# Reviewing a minibinder against a bacterial nucleotidyltransferase domain

The target was a bacterial protein containing a nucleotidyltransferase domain.

Target sequence: MTDNEKKNILSKIVERIKNKIDVKEIIVFGSYLKNTAEQDADIDIVVILNETGIANNYKEKFKRKRKVTLLLNDIRKNIPLDILVYSSEEWEKLQQINSSFIKEINMNGLRIA

The binder was a 67-residue miniprotein.

Starting sequence: MLITLIIFIDGNREPVLVIPEFLESFIKSMAEMPELGKIISIKKVGNVYYLKREDGKYIKIEVIYEN

Structure prediction before any mutation:
């Protein structure tokens, strides 16, 4: 997949999400950003919503995630897409904890919205 | 105070924040979600929960106690 094709897919994802959902930030990370991404390389994205609140159970977490994943179903059929969704409050707390996972996103991720 | 769970499902990793008092109910709510498949057992080893699916695959949940 060429760099232009990768950018077009990411632009399509951003447009779909922003047209329907009030997002603070969208970050792509992982192997998709590399020039030598393999045939089945996943798109890993983080979507930070302009909403507060920490999900109290997995059902609430899943519901928040589903709002985003439903917009991307046709893309998900063609390309492996791993989507993480957080409220602004959850993301701020994860930044404060600054786990190795969050450090990786901060160092190697690319904000696309 | 919040704790972090690192949830591993099908090769994917997801950090989740949980209030400690809700940890067990959070794990139980995961085990009851049809979208995750039928969970036939729950095993805790140290700070890690293993949810065994009917197909033999596992969901792994690492509990991280920080701050």
């Amino acid at each position: 997949m060429t760099d232009n094709e990768k950018k077009n897919i990411l632009s399509k994802i951003v447009e779909r999400i922003k047209n329907k959902i009030d997002v603070k930030e969208i970050i792509v990370f992982g192997s998709y950003l590399k020039n030598t991404a393999e045939q089945d390389a996943d798109i890993d994205i983080v979507v930070i919503l302009n909403e507060t609140g920490i999900a109290n159970n997995y059902k609430e977490k899943f519901k928040r995630k589903r709002k985003v994943t439903l917009l991307l179903n046709d893309i998900r059929k063609n390309i492996p897409l791993d989507i993480l969704v957080y409220s602004s409050e959850e993301w701020e707390k994860l930044q404060q904890i600054n786990s190795s996972f969050i450090k990786e996103i901060n160092m190697n991720g690319l904000r696309i919205a | 105070m919040l704790i972090t769970l690192i949830i591993f499902i099908d090769g994917n990793r997801e950090p989740v924040l949980v209030i400690p008092e809700f940890l067990e109910s959070f794990i139980k709510s995961m085990a009851e979600m049809p979208e995750l498949g039928k969970i036939i057992s729950i095993k805790k080893v140290g700070n890690v929960y293993y949810l065994k699916r009917e197909d033999g695959k596992y969901i792994k949940i690492e509990v991280i106690y920080e701050n």

The site took in the target's I54–N57 loop, helical residues including Y58, F62, K93, L94 and F101, and a strand carrying D82, L84 and Y86. All structures, and all gains, losses and neutral effects, were computational estimates rather than measurements.

Each design modified the incumbent, the best binder up to that point, and its replacements were kept only if it did better. Replacements always refer to the binder.

## 1. F22E+F26L+E66A

Binder F26, in the first helix, rested against target N57 and Y58, while F22 and E66 only grazed target N56 and I97, respectively. F22E+F26L+E66A was predicted to render the binder neither more nor less potent.

L26 hardly reached target Y58, and binder S29 lost its hydrogen bond to that residue's backbone. New contacts, including a hydrogen bond from binder E14 to target Y58, may have compensated.

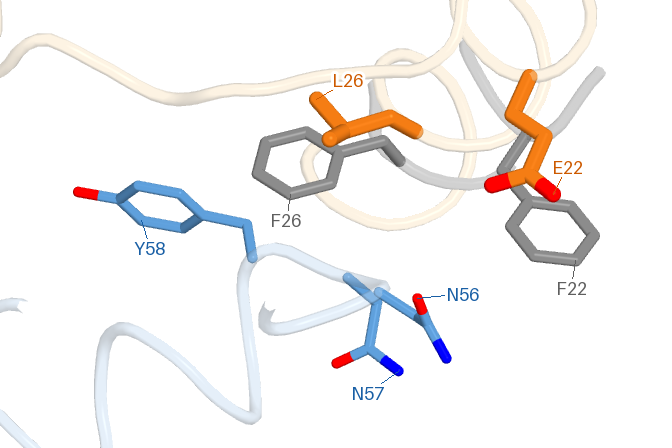
F26L and F22E are shown near target N56, N57 and Y58, with old side chains gray, new ones orange and target residues blue. These views use one predicted model apiece and draw its polar contacts as dashes; only those that persist from model to model count as bonds in the text.

## 2. R13K+E14V+E35W

On the binder's second strand, R13 formed a salt bridge with target E104 and touched F101, while E14 paired with target K61 and K65 and touched L84. Binder loop residue E35 met target F62. Compared with the incumbent, R13K+E14V+E35W was predicted to reduce affinity sharply.

No reliable binding arrangement emerged. Valine cannot form salt bridges and tryptophan adds bulk, but neither explanation was isolated.

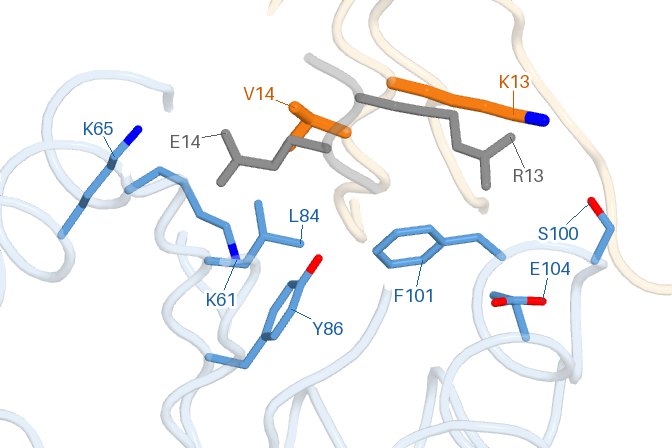
E14V and R13K are shown with target K61, K65, L84, F101 and E104.

## 3. I7L+L36F+E66D

Binder I7, on the first strand, and loop residue L36 both touched target Y58, and E66 brushed target I97. The I7L+L36F+E66D form was expected to grip the target about as tightly as the incumbent.

L7 and F36 still met target Y58, suggesting that its ring accepted different hydrophobic partners. D66 made no lasting contact.

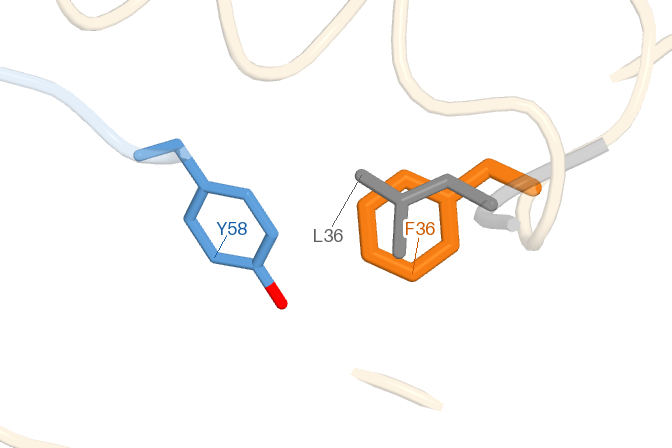
L36F is shown beside target Y58.

## 4. P15F+S29N+L36T

Binder P15 made a backbone hydrogen bond to target Y86 and touched F101. Binder S29 hydrogen-bonded to the backbone of target Y58, against which binder L36 also lay. As a result of P15F+S29N+L36T, predicted affinity was lost.

F15 kept proline's contacts and N29 added a hydrogen bond to the backbone of target K59, but T36 scarcely reached target Y58. Thinner hydrophobic cover on that ring was one possible cause.

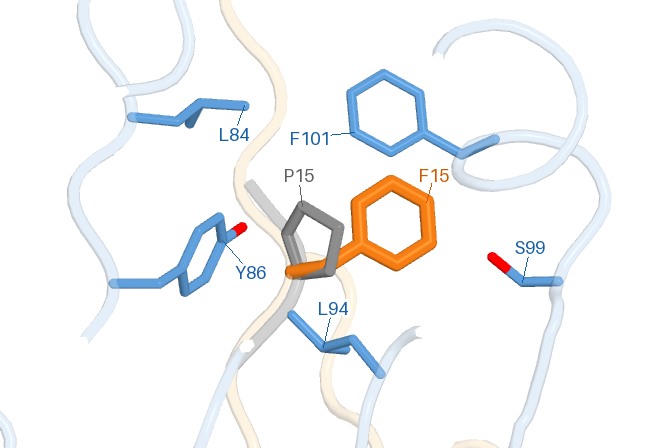
P15F is shown with target L84, Y86, L94 and F101.

## 5. L17Q+E35D

Binder L17, on the second strand, sat against target E90, K93 and L94, and binder E35 against target F62. When modeled, L17Q+E35D appeared to impair binding.

The binder could not be placed with confidence. A polar amide may have suited the surface around target L94 poorly, although the shorter D35 could also have contributed.

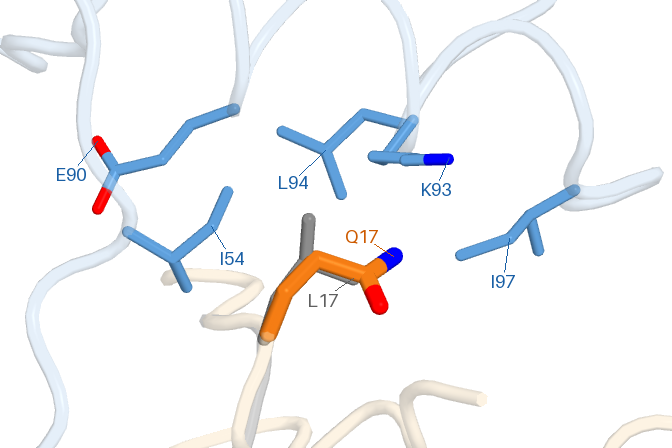
L17Q is shown with target I54, E90, K93 and L94.

## 6. F22I+F26D+E35G

Binder F22 skimmed target N56, F26 covered target N57 and Y58, and E35 touched target F62. F22I+F26D+E35G was predicted to weaken binding greatly.

The bound position was uncertain. Leucine had been tolerated at 26 in design 1, so placing a charge against target Y58 plausibly mattered more than losing the ring. Glycine may also have loosened the binder's loop.

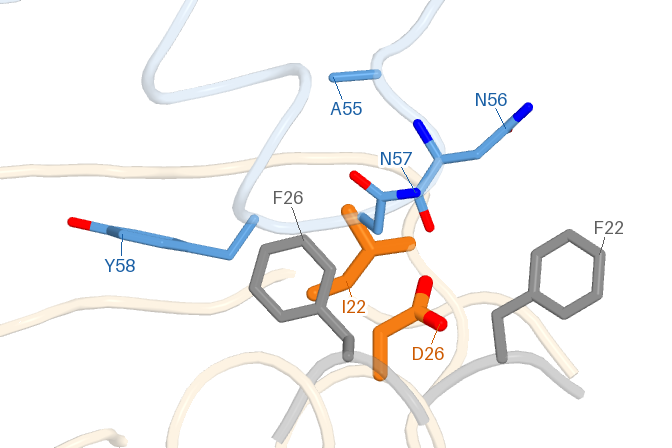
F26D and F22I, laid onto the incumbent's pose, are shown with target A55, N56, N57 and Y58.

## 7. R13E+P15A+F22L

Binder R13 paired with target E104, P15 bonded to target Y86, and both touched target F101. Binder F22 lay at the edge of target N56. R13E+P15A+F22L rendered the binder about equally potent in the predictions.

E13 lost the salt bridge but still touched target F101, A15 kept the backbone bond, and L22 remained peripheral. The salt bridge therefore seemed dispensable.

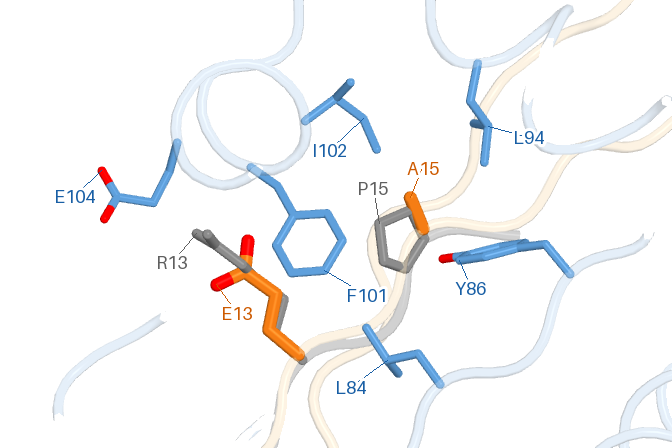
P15A and R13E are shown with target Y86, F101 and E104.

## 8. P15N

Binder P15 lay against target F101 and hydrogen-bonded to Y86. Compared with the incumbent, P15N was predicted to preserve affinity.

N15 retained both interactions. The hydrogen bond came from the backbone, which probably explained why proline itself was unnecessary.

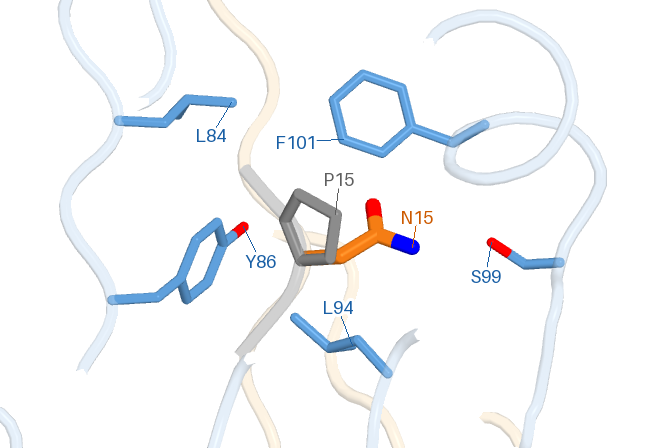
P15N is shown with target L84, Y86, L94 and F101.

## 9. L17I

Binder L17 contacted target E90, K93 and L94. The L17I form was predicted to grip the target more tightly and became the incumbent.

I17 kept target K93 and L94 but exchanged E90 for the hydrophobic I54, while binder V16 gained contact with target K61. Isoleucine branches close to the backbone and favors strands, so it may have both fitted the patch and steadied the strand.

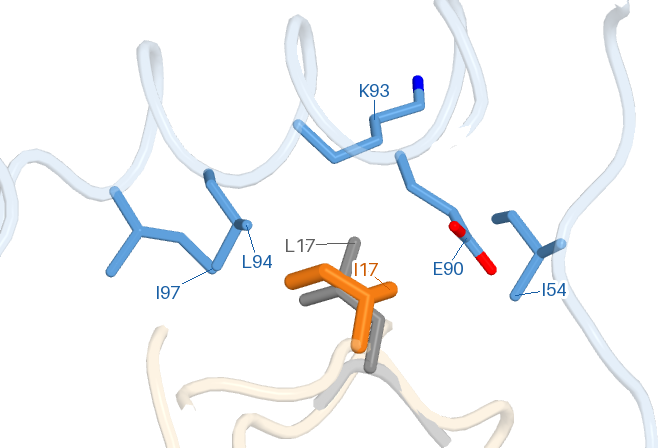
L17I is shown with target I54, E90, K93 and L94.

## 10. M33Y

Binder loop residue M33 nestled against target Y58, K59 and F62. With M33Y, computed affinity toward the target fell.

Y33 reached the same residues, so its own contacts did not explain the decline. Binder V16 lost touch with target K61, hinting that the larger, stiffer side chain had shifted the binder.

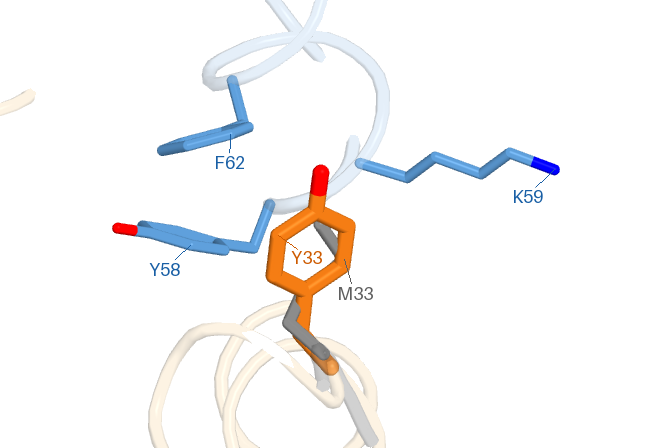
M33Y is shown with target Y58, K59 and F62.

## 11. F26W+E35K

Binder F26 leaned on target N57 and Y58, and binder E35 on target F62. In the model, F26W+E35K appeared to leave binding unaffected.

W26 spread onto target A55, N56 and K61 and hydrogen-bonded to the backbones of A55 and N56, while K35 still touched target F62. These additions brought no net benefit, perhaps because a positive K35 was unfavorable near the target's lysine-rich helix.

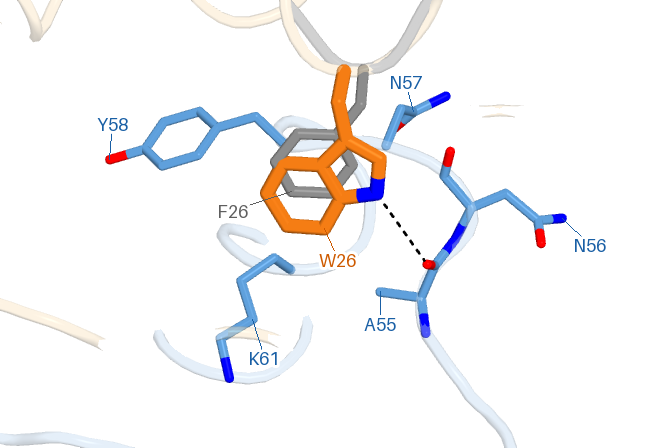
F26W is shown with target A55, N56, N57, Y58 and K61.

## 12. I17M+F22W

Binder I17 met target I54, K93 and L94, and in this incumbent F22 rested on target N56. I17M+F22W was predicted to weaken binding substantially.

M17 kept target L94 and reached I97 but gave up I54 and K93, while W22 stayed against target N56. Losing isoleucine's fit was a likely cause, though tryptophan's bulk could not be excluded.

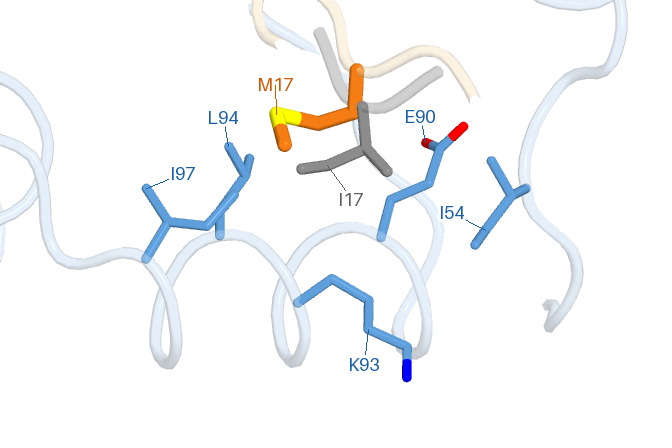
I17M is shown with target I54, K93, L94 and I97.

## 13. I19K+F22N

Binder loop residue I19 lightly touched target N56, against which binder F22 rested. I19K+F22N was predicted to render the binder more potent, and both replacements were carried forward.

N22 hydrogen-bonded to target N56, while K19 remained marginal. An amide offered the asparagine a polar partner that phenylalanine could not, which may explain the gain, although neither replacement was tested alone.

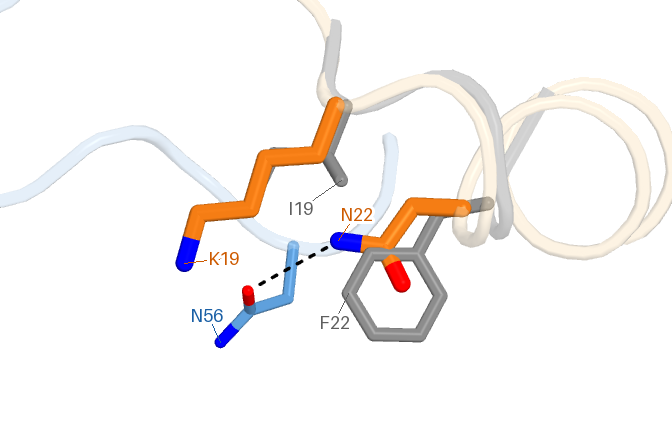
F22N and I19K are shown beside target N56.

## 14. S25D+F26W

Binder S25, in the first helix, made glancing contact with target N56 and N57, while F26 lay on target N57 and Y58. Against the new incumbent, S25D+F26W was predicted to reduce affinity.

W26 hydrogen-bonded to the backbone of target N56, but D25 had no persistent contact and binder N22 lost its bond to that asparagine. Since W26 had been tolerated in design 11, aspartate was the likelier cause.

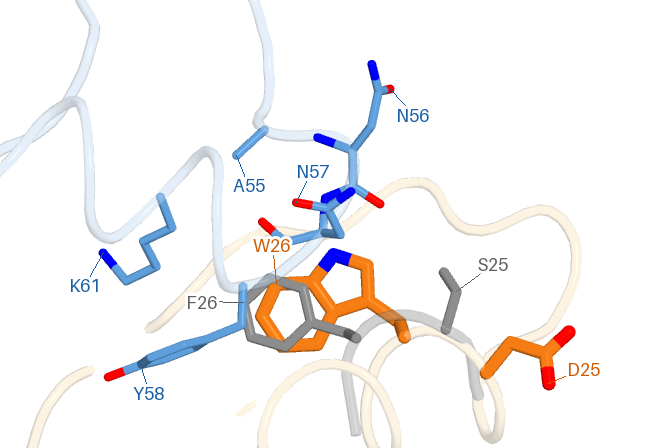
F26W and S25D are shown with target A55, N56, N57, Y58 and K61.

## 15. F26W+M33H+E35V

Binder F26 touched target N57 and Y58, M33 touched target Y58, K59 and F62, and E35 also met F62. The F26W+M33H+E35V form was expected to grip the target just as tightly.

W26 added contact with target K61 and a hydrogen bond to the backbone of A55. H33 no longer reached target K59, and V35 stayed on F62. Gains and losses may have canceled.

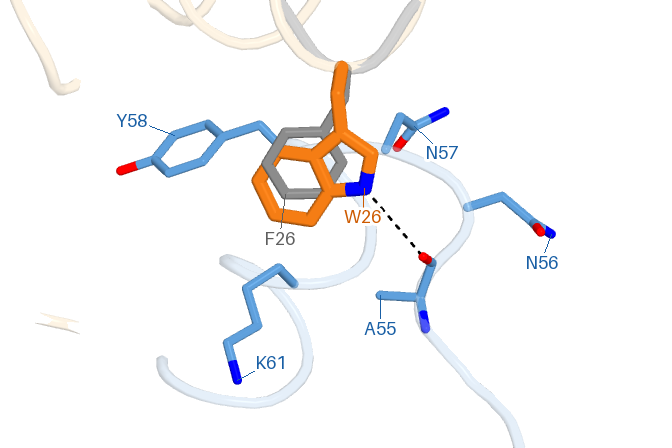
F26W is shown with target A55, N56, N57, Y58 and K61.

## 16. I7L+N12K+F26W

In the incumbent, binder I7 only grazed target Y58, and N12, on the second strand, only grazed target D82. Binder F26 covered target N57 and Y58. As a result of I7L+N12K+F26W, predicted affinity was gained, making this design the incumbent.

K12 formed salt bridges with target D42 and D82, L7 settled against target Y58, and W26 bonded to the backbones of target A55 and N56. Earlier designs containing L7 or W26 had not improved, which pointed toward the new charge pairing without isolating it.

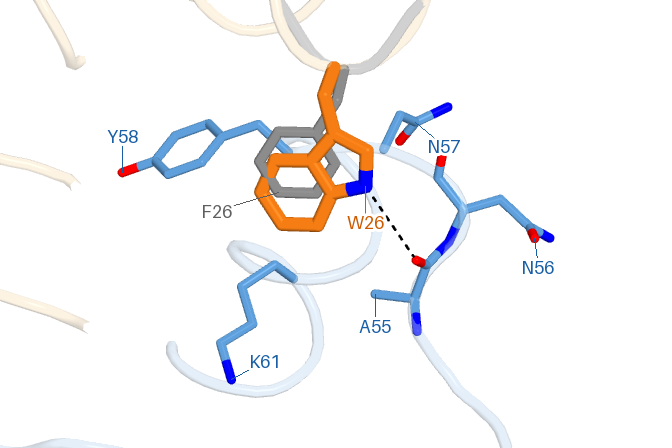
F26W is shown with target A55, N56, N57, Y58 and K61.

## 17. K12E+P15H

Binder K12 paired with target D42 and D82, while P15 bonded to target Y86 and touched L94 and F101. When modeled, K12E+P15H appeared to impair binding.

E12 brought a negative charge close to target D42, D44 and D82, probably turning attraction into repulsion. H15 kept the backbone bond but lost target L94, which may have added to the cost.

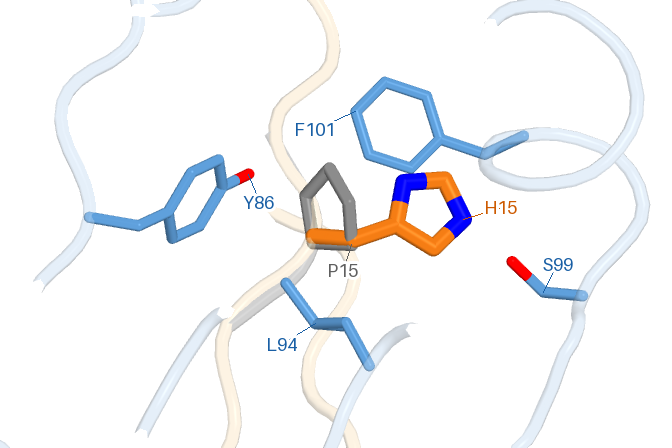
P15H is shown with target Y86, L94 and F101.

## What the target favored

Design 16 was the best overall, carrying I7L+N12K+L17I+I19K+F22N+F26W. It was predicted to bind far better than the starting design, with a confidently modeled interface.

Final sequence: MLITLILFIDGKREPVIVKPENLESWIKSMAEMPELGKIISIKKVGNVYYLKREDGKYIKIEVIYEN

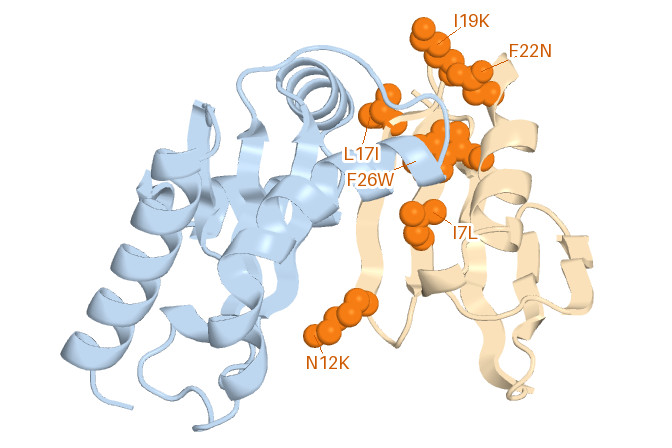
The final complex is shown with the target pale blue, the binder pale orange and side chains differing from the start as orange spheres.

Along the binder's second strand, the predictions favored isoleucine at 17, against target I54, K93 and L94, and lysine at 12, facing target D42 and D82. Only L17I improved predicted binding as a lone replacement. Position 15 supplied a backbone bond to target Y86 and accepted proline, alanine or asparagine, whereas designs with larger rings there fared worse.

Around target Y58, the predictions favored hydrophobic cover from binder positions 7, 26, 30, 33 and 36. Beside the target's A55–N57 loop they favored hydrogen-bonding partners, namely asparagine at binder position 22 and tryptophan at 26, though the tryptophan's own contribution remained uncertain.

The clearest replacement to avoid was M33Y. On the weaker evidence of combined replacements, the predictions also disfavored acidic residues at binder positions 12, 25 and 26, glutamine or methionine at 17, valine at 14 and threonine at 36.